Side-chain recognition of a DUF2789 protein by an antibody Fv

Target, a DUF2789 domain-containing protein: MDTSKHTFSTLFQQLGLAADSDSIEDFIVRYSPLPSEVALQDAPFWSDSQAQFLEEGLEDDSDWAEIIDELDARMRH

Starting Fv: VH: QVQLVQSGAEVKKPGASVKVSCKGSGYNFAQSVIHWVRQAPGQRLEWIGEIQIYWLIAKYNQKFKGRVTLTVDISASTAYMELSSLRSEDTAVYYCARMVQNRYYFSSIWGQGTLVTVSS VL: DVVMTQSPLSLPVTPGEPASISCRSSQSIRKSYSLRRLNWYLQKPGQSPQLLIYGASNRASGVPDRFSGSGSGTDFTLKISRVEAEDVGVYYCMQYTHSSFTFGQGTKVEIK

The site combines a largely nonpolar loop surface, formed by target Pro33, Leu34, Pro35, Val38, Pro44 and Phe45, with acidic residues that include Glu37, Asp42, Glu55 and Glu56. The second heavy-chain binding loop covers the nonpolar surface, while the third heavy-chain loop and first light-chain loop bring arginines to the acids.

All structures and judgments of binding here come from computation, not experiment. Numbering is sequential along each chain, and residues without a heavy-chain or light-chain label belong to the target. Each variant is made from and compared with the incumbent, the best design so far.

1. Heavy-chain p.Gln52Phe replaces a glutamine that rests against Val38 and hydrogen-bonds to the Asp42 backbone. The variant ranks higher and becomes the incumbent. The phenylalanine gives up that bond but contacts both Val38 and Pro44, suggesting that a nonpolar ring suits this patch better than an amide.

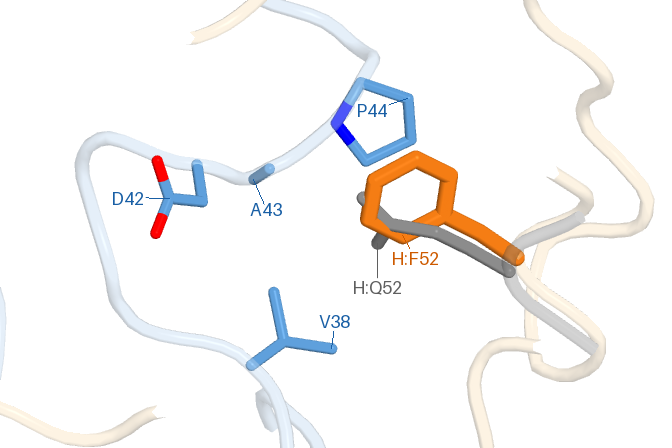
Heavy-chain p.Gln52Phe, with the old side chain gray, the new one orange, and target Val38, Asp42, Ala43 and Pro44 blue. In every panel, a dashed line is a polar contact in that particular model; only those that persist from model to model count as bonds in the text.

2. Heavy-chain p.Ser32Ala, p.Phe52Ala and p.Gln101Lys come together. The serine grazes Glu37, the phenylalanine covers Val38 and Pro44, and the glutamine backbone hydrogen-bonds to that of Ala39. Predicted binding is reduced. The lysine adds backbone bonding to Glu37 and contact with Asp42, but heavy-chain Ala52 reaches only Pro44. Lost nonpolar packing is a plausible cause, although no replacement is isolated.

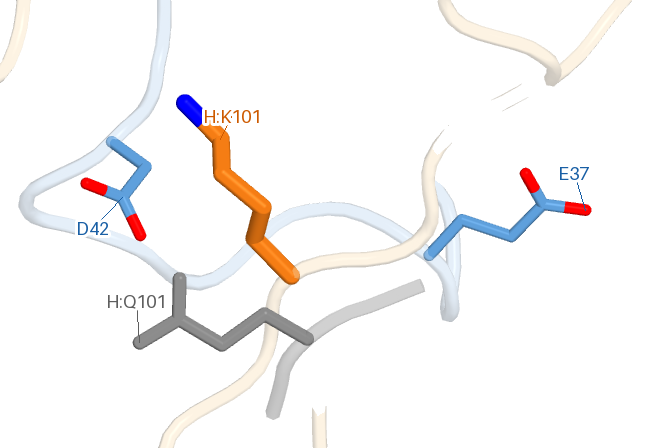
Heavy-chain p.Gln101Lys with target Glu37 and Asp42.

3. Heavy-chain p.Ser32Arg and p.Val100Arg accompany light-chain p.Ser99Tyr. The heavy-chain serine brushes Glu37 and the valine lies against it, while the light-chain serine grazes Asp48. The result is a large predicted loss. Neither arginine forms a salt bridge with Glu37, and the tyrosine finds no lasting contact. The added bulk may be hard to accommodate, with no new ion pair to compensate.

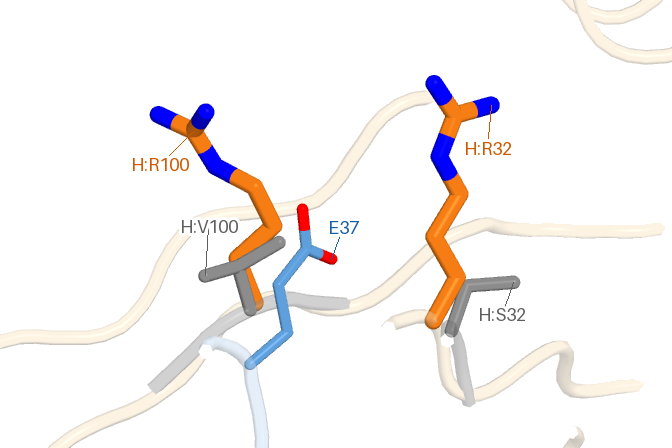
Heavy-chain p.Val100Arg and p.Ser32Arg with target Glu37.

4. Heavy-chain p.Ser32Gly, p.Tyr54Asp and p.Trp55Ser replace the serine near Glu37, a tyrosine on Pro35, and a tryptophan spanning Leu34, Pro35, Val38, Ala43, Pro44 and Phe45. This variant ranks far lower. Its complex cannot be modelled reliably, so new contacts are unknown. Small polar groups probably make poor substitutes for rings on this nonpolar surface, but the separate effects are unresolved.

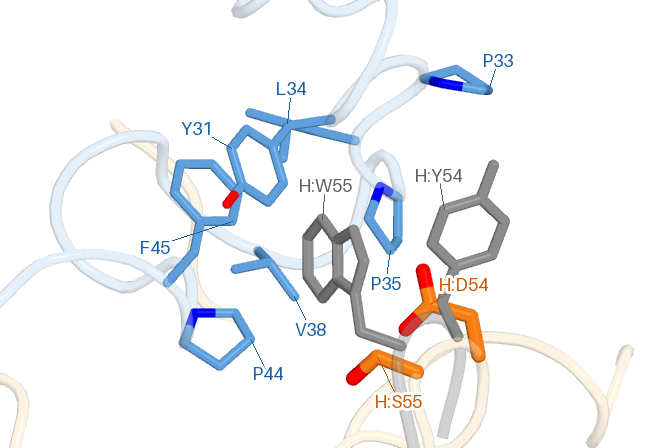
Heavy-chain p.Trp55Ser and p.Tyr54Asp with target residues including Leu34, Pro35, Pro44 and Phe45.

5. Heavy-chain p.Asn102Thr changes a residue with no persistent target contact. It is predicted to be neutral, and the incumbent stays. The threonine only skims Ser36, Glu37 and Ala39, apparently too lightly to matter alone.

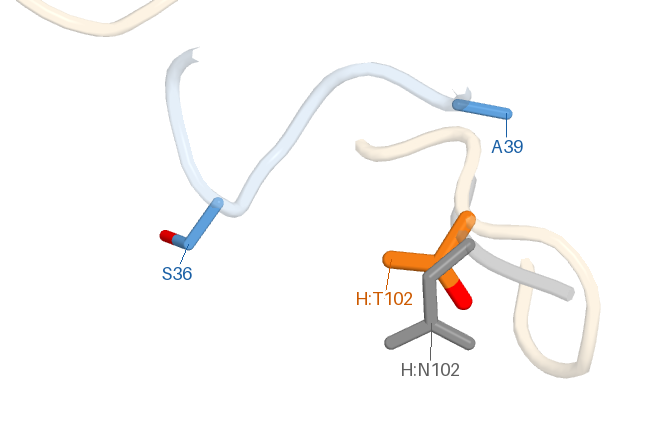
Heavy-chain p.Asn102Thr with target Ser36 and Ala39.

6. Heavy-chain p.Ser32Ala, now alone, removes the hydroxyl from the serine beside Glu37. Predicted binding is essentially unchanged, and the variant is not kept. The alanine is just as marginal a contact, which suggests that the hydroxyl contributes little.

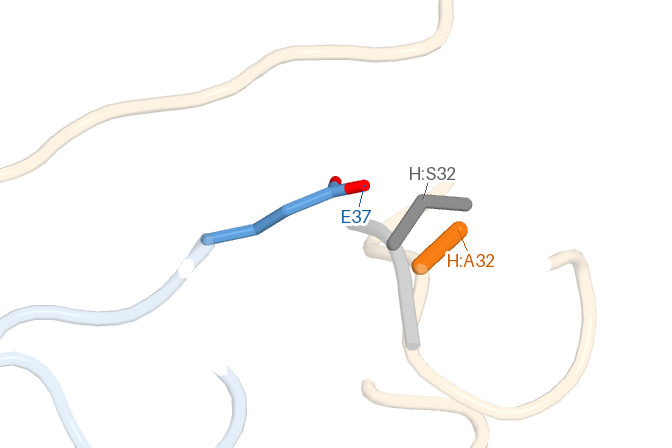
Heavy-chain p.Ser32Ala with target Glu37.

7. Heavy-chain p.Ser32Ala, p.Gln101Lys and p.Asn102Thr are combined. The serine grazes Glu37, the glutamine pairs backbones with Ala39, and the asparagine has no stable partner. The variant is superior by the score, and all three replacements enter the incumbent. The lysine bonds backbone to backbone with Glu37 and Ala39 and lies against Asp42, while the alanine and threonine touch the target lightly. Since those two are neutral singly, the lysine may supply the gain among these acids, alone or with their help.

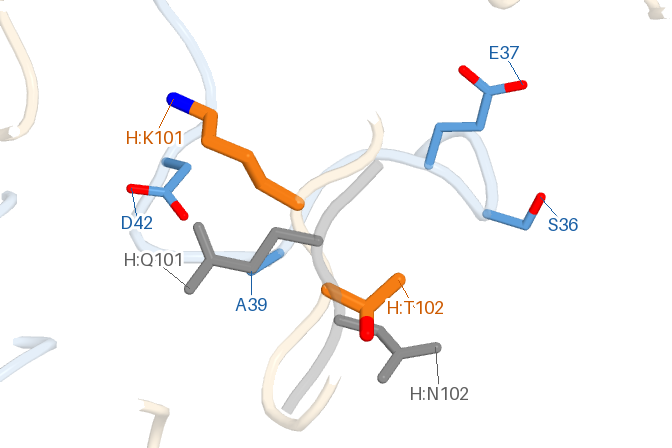
Heavy-chain p.Gln101Lys and p.Asn102Thr with target Ser36, Glu37, Ala39 and Asp42.

8. Light-chain p.Arg37Asn replaces an arginine that forms salt bridges with Asp42 and Glu55. The change is predicted to be deleterious. The asparagine manages only hydrogen bonding to Glu55. Although heavy-chain Lys101 now pairs with Asp42, this seems not to make up for the arginine's charge and reach.

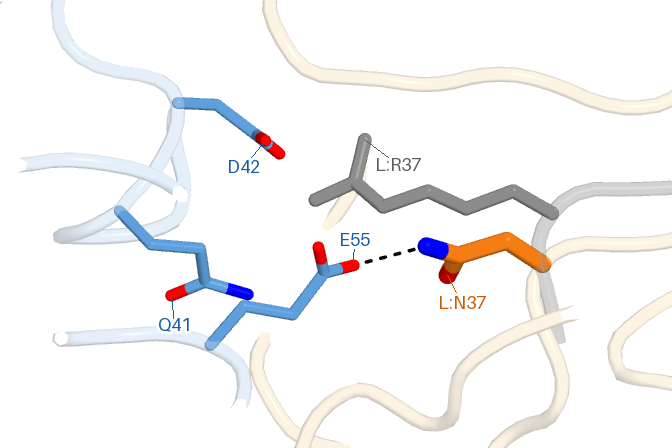
Light-chain p.Arg37Asn with target Gln41, Asp42 and Glu55.

9. Light-chain p.Tyr33Met alters a tyrosine that contacts Leu58 and Asp60 and pairs its backbone with that of Leu58. The variant ranks about level, leaving the incumbent in place. The methionine loses the backbone bond but lies along Leu58, Glu59 and Asp60, so a flexible nonpolar side chain appears to serve as well as a ring.

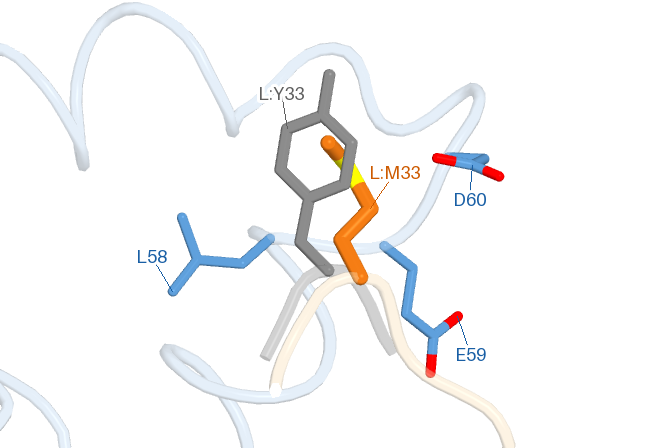
Light-chain p.Tyr33Met with target Leu58, Glu59 and Asp60.

10. Light-chain p.His98Lys replaces a histidine that sits against Asp42, Trp46 and Ala51 and hydrogen-bonds to Asp48 and the Ala43 backbone. It is inferior by the score. The lysine retains Trp46 and Ala51 and bonds to the Trp46 backbone, but loses the other partners. The imidazole's shape and bonding geometry probably matter more here than positive charge.

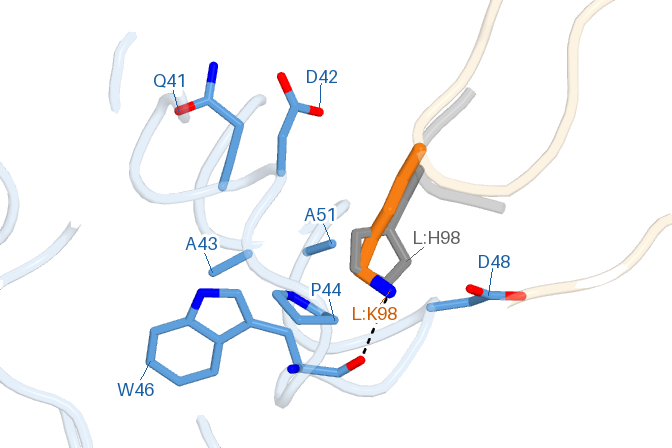
Light-chain p.His98Lys with target residues including Asp42, Ala43, Trp46, Asp48 and Ala51.

11. Light-chain p.Arg30Tyr exchanges an arginine that rests on Glu56 and forms ion pairs with Glu56 and Glu59. There is no clear predicted gain or loss, and the incumbent stands. The tyrosine merely brushes Gln52, Glu56 and Glu59. The contacts do not explain why losing the salt bridges costs so little.

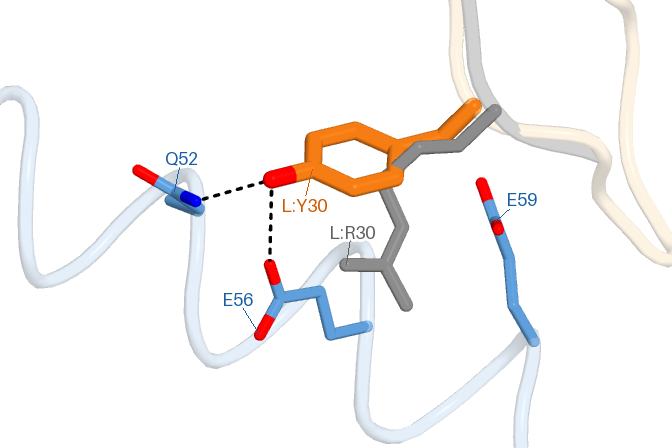
Light-chain p.Arg30Tyr with target Gln52, Glu56 and Glu59.

12. Light-chain p.Arg37Asp reverses the charge of the residue bridging Asp42 and Glu55. Predicted binding is greatly reduced. The aspartate loses the salt bridges and puts a carboxylate close to Glu55. Repulsion would explain why it fares worse than the uncharged asparagine of variant 8.

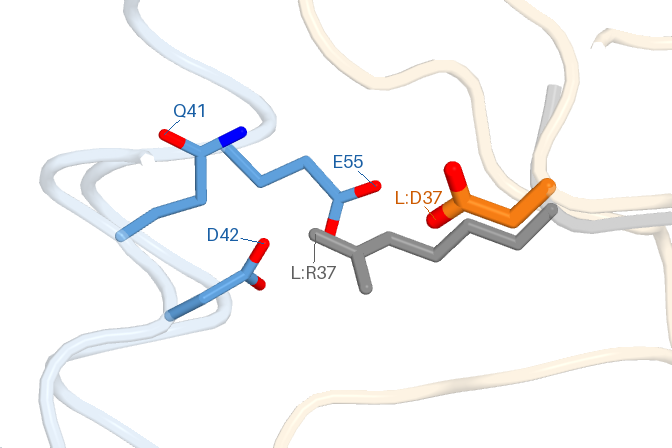
Light-chain p.Arg37Asp with target Gln41, Asp42 and Glu55.

13. Heavy-chain p.Arg98Gly removes a side chain that forms a salt bridge with Glu37. The variant ranks lower. Glycine makes no sustained target contact, and the missing ion pair is the likely cause, perhaps together with a looser loop.

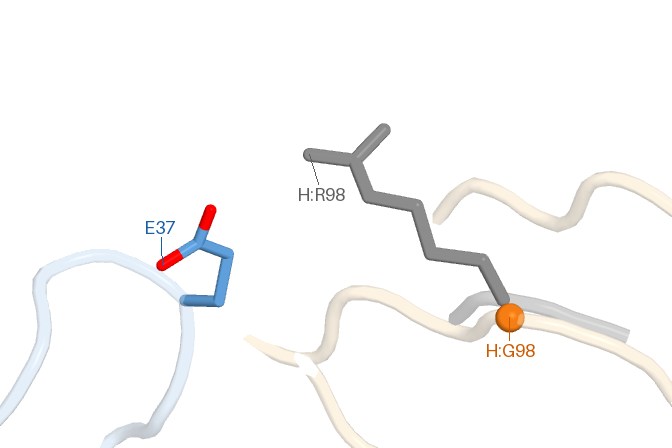
Heavy-chain p.Arg98Gly with target Glu37.

14. Heavy-chain p.Trp55Ile replaces the tryptophan, which here hydrogen-bonds to the Tyr31 backbone and covers Leu34, Pro35, Val38, Pro44 and Phe45. The change is predicted to be beneficial and joins the incumbent. The isoleucine contacts only Tyr31, but heavy-chain Tyr54 takes over the bond to the Tyr31 backbone and gains contact with Leu34. A smaller nonpolar neighbour may let that tyrosine settle more closely on the target.

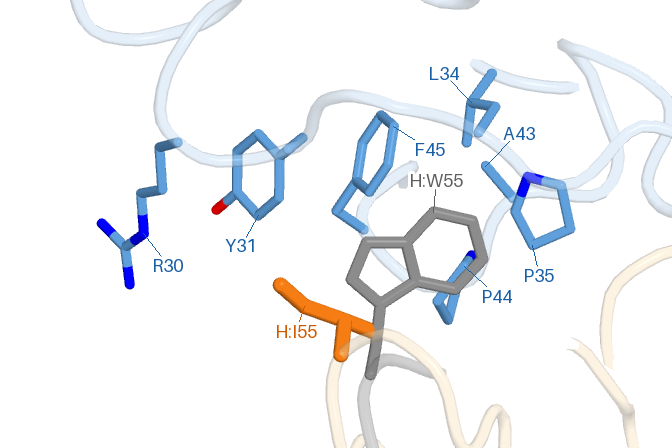
Heavy-chain p.Trp55Ile with target residues including Tyr31, Leu34, Pro35, Pro44 and Phe45.

15. Heavy-chain p.Tyr54Lys changes the tyrosine now bonded to the Tyr31 backbone and lying across Pro33, Leu34 and Pro35. A large predicted loss follows. The lysine keeps the prolines but loses Leu34 and the hydrogen bond. A flexible, charged side chain presumably cannot cover this loop as a flat ring does.

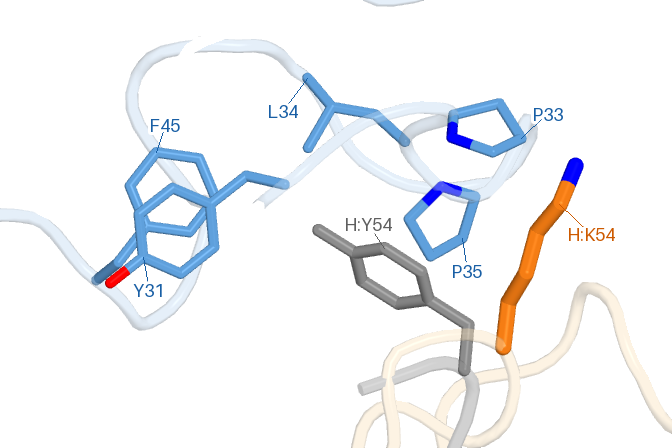
Heavy-chain p.Tyr54Lys with target Tyr31, Pro33, Leu34, Pro35 and Phe45.

16. Heavy-chain p.Phe52Leu and p.Val100Glu accompany light-chain p.Tyr33Leu. The phenylalanine contacts Val38 and Pro44, the valine Glu37, and the tyrosine Leu58. The variant is far inferior by the score. Heavy-chain Leu52 trades Val38 for Pro35, light-chain Leu33 keeps Leu58, and heavy-chain Glu100 presses against Glu37. Repulsion between these glutamates is a likely contributor, though it cannot be separated from the altered packing.

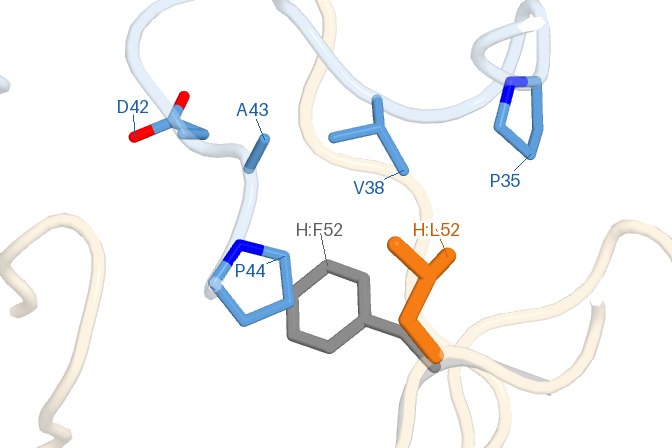
Heavy-chain p.Phe52Leu with target Pro35, Val38, Asp42, Ala43 and Pro44.

Variant 14 is the best design overall, ranking far higher than the start with a confidently modelled interface. It carries heavy-chain p.Ser32Ala, p.Gln52Phe, p.Trp55Ile, p.Gln101Lys and p.Asn102Thr, and its light chain is unchanged.

Final Fv: VH: QVQLVQSGAEVKKPGASVKVSCKGSGYNFAQAVIHWVRQAPGQRLEWIGEIFIYILIAKYNQKFKGRVTLTVDISASTAYMELSSLRSEDTAVYYCARMVKTRYYFSSIWGQGTLVTVSS VL: DVVMTQSPLSLPVTPGEPASISCRSSQSIRKSYSLRRLNWYLQKPGQSPQLLIYGASNRASGVPDRFSGSGSGTDFTLKISRVEAEDVGVYYCMQYTHSSFTFGQGTKVEIK

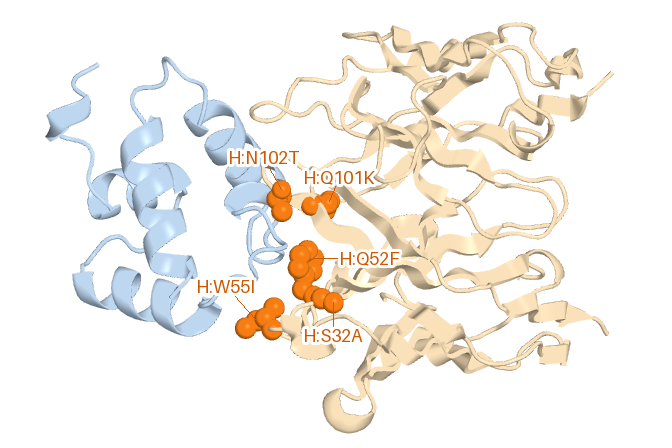
The final complex, with the target pale blue, the Fv pale orange, and side chains that differ from the start as orange spheres.

On the target's nonpolar surface, the predictions favor aromatic rings at heavy-chain positions 52 and 54: phenylalanine against Val38 and Pro44, and tyrosine across Pro33 to Leu34 and Pro35. Beside them, at heavy-chain position 55, they prefer isoleucine to the larger tryptophan. Among the acids, they favor heavy-chain Arg98 facing Glu37, light-chain Arg37 bridging Asp42 and Glu55, and heavy-chain Lys101 in combination with heavy-chain Ala32 and Thr102. Light-chain positions 30 and 33 appear more tolerant.

Positive charge is not a general remedy, since lysine ranks below both heavy-chain Tyr54 and light-chain His98. The predictions also argue against an acid at light-chain position 37. Less certainly, because the evidence comes from combined replacements, they disfavor a charge of either sign in place of heavy-chain Val100 and small polar residues at heavy-chain positions 54 and 55.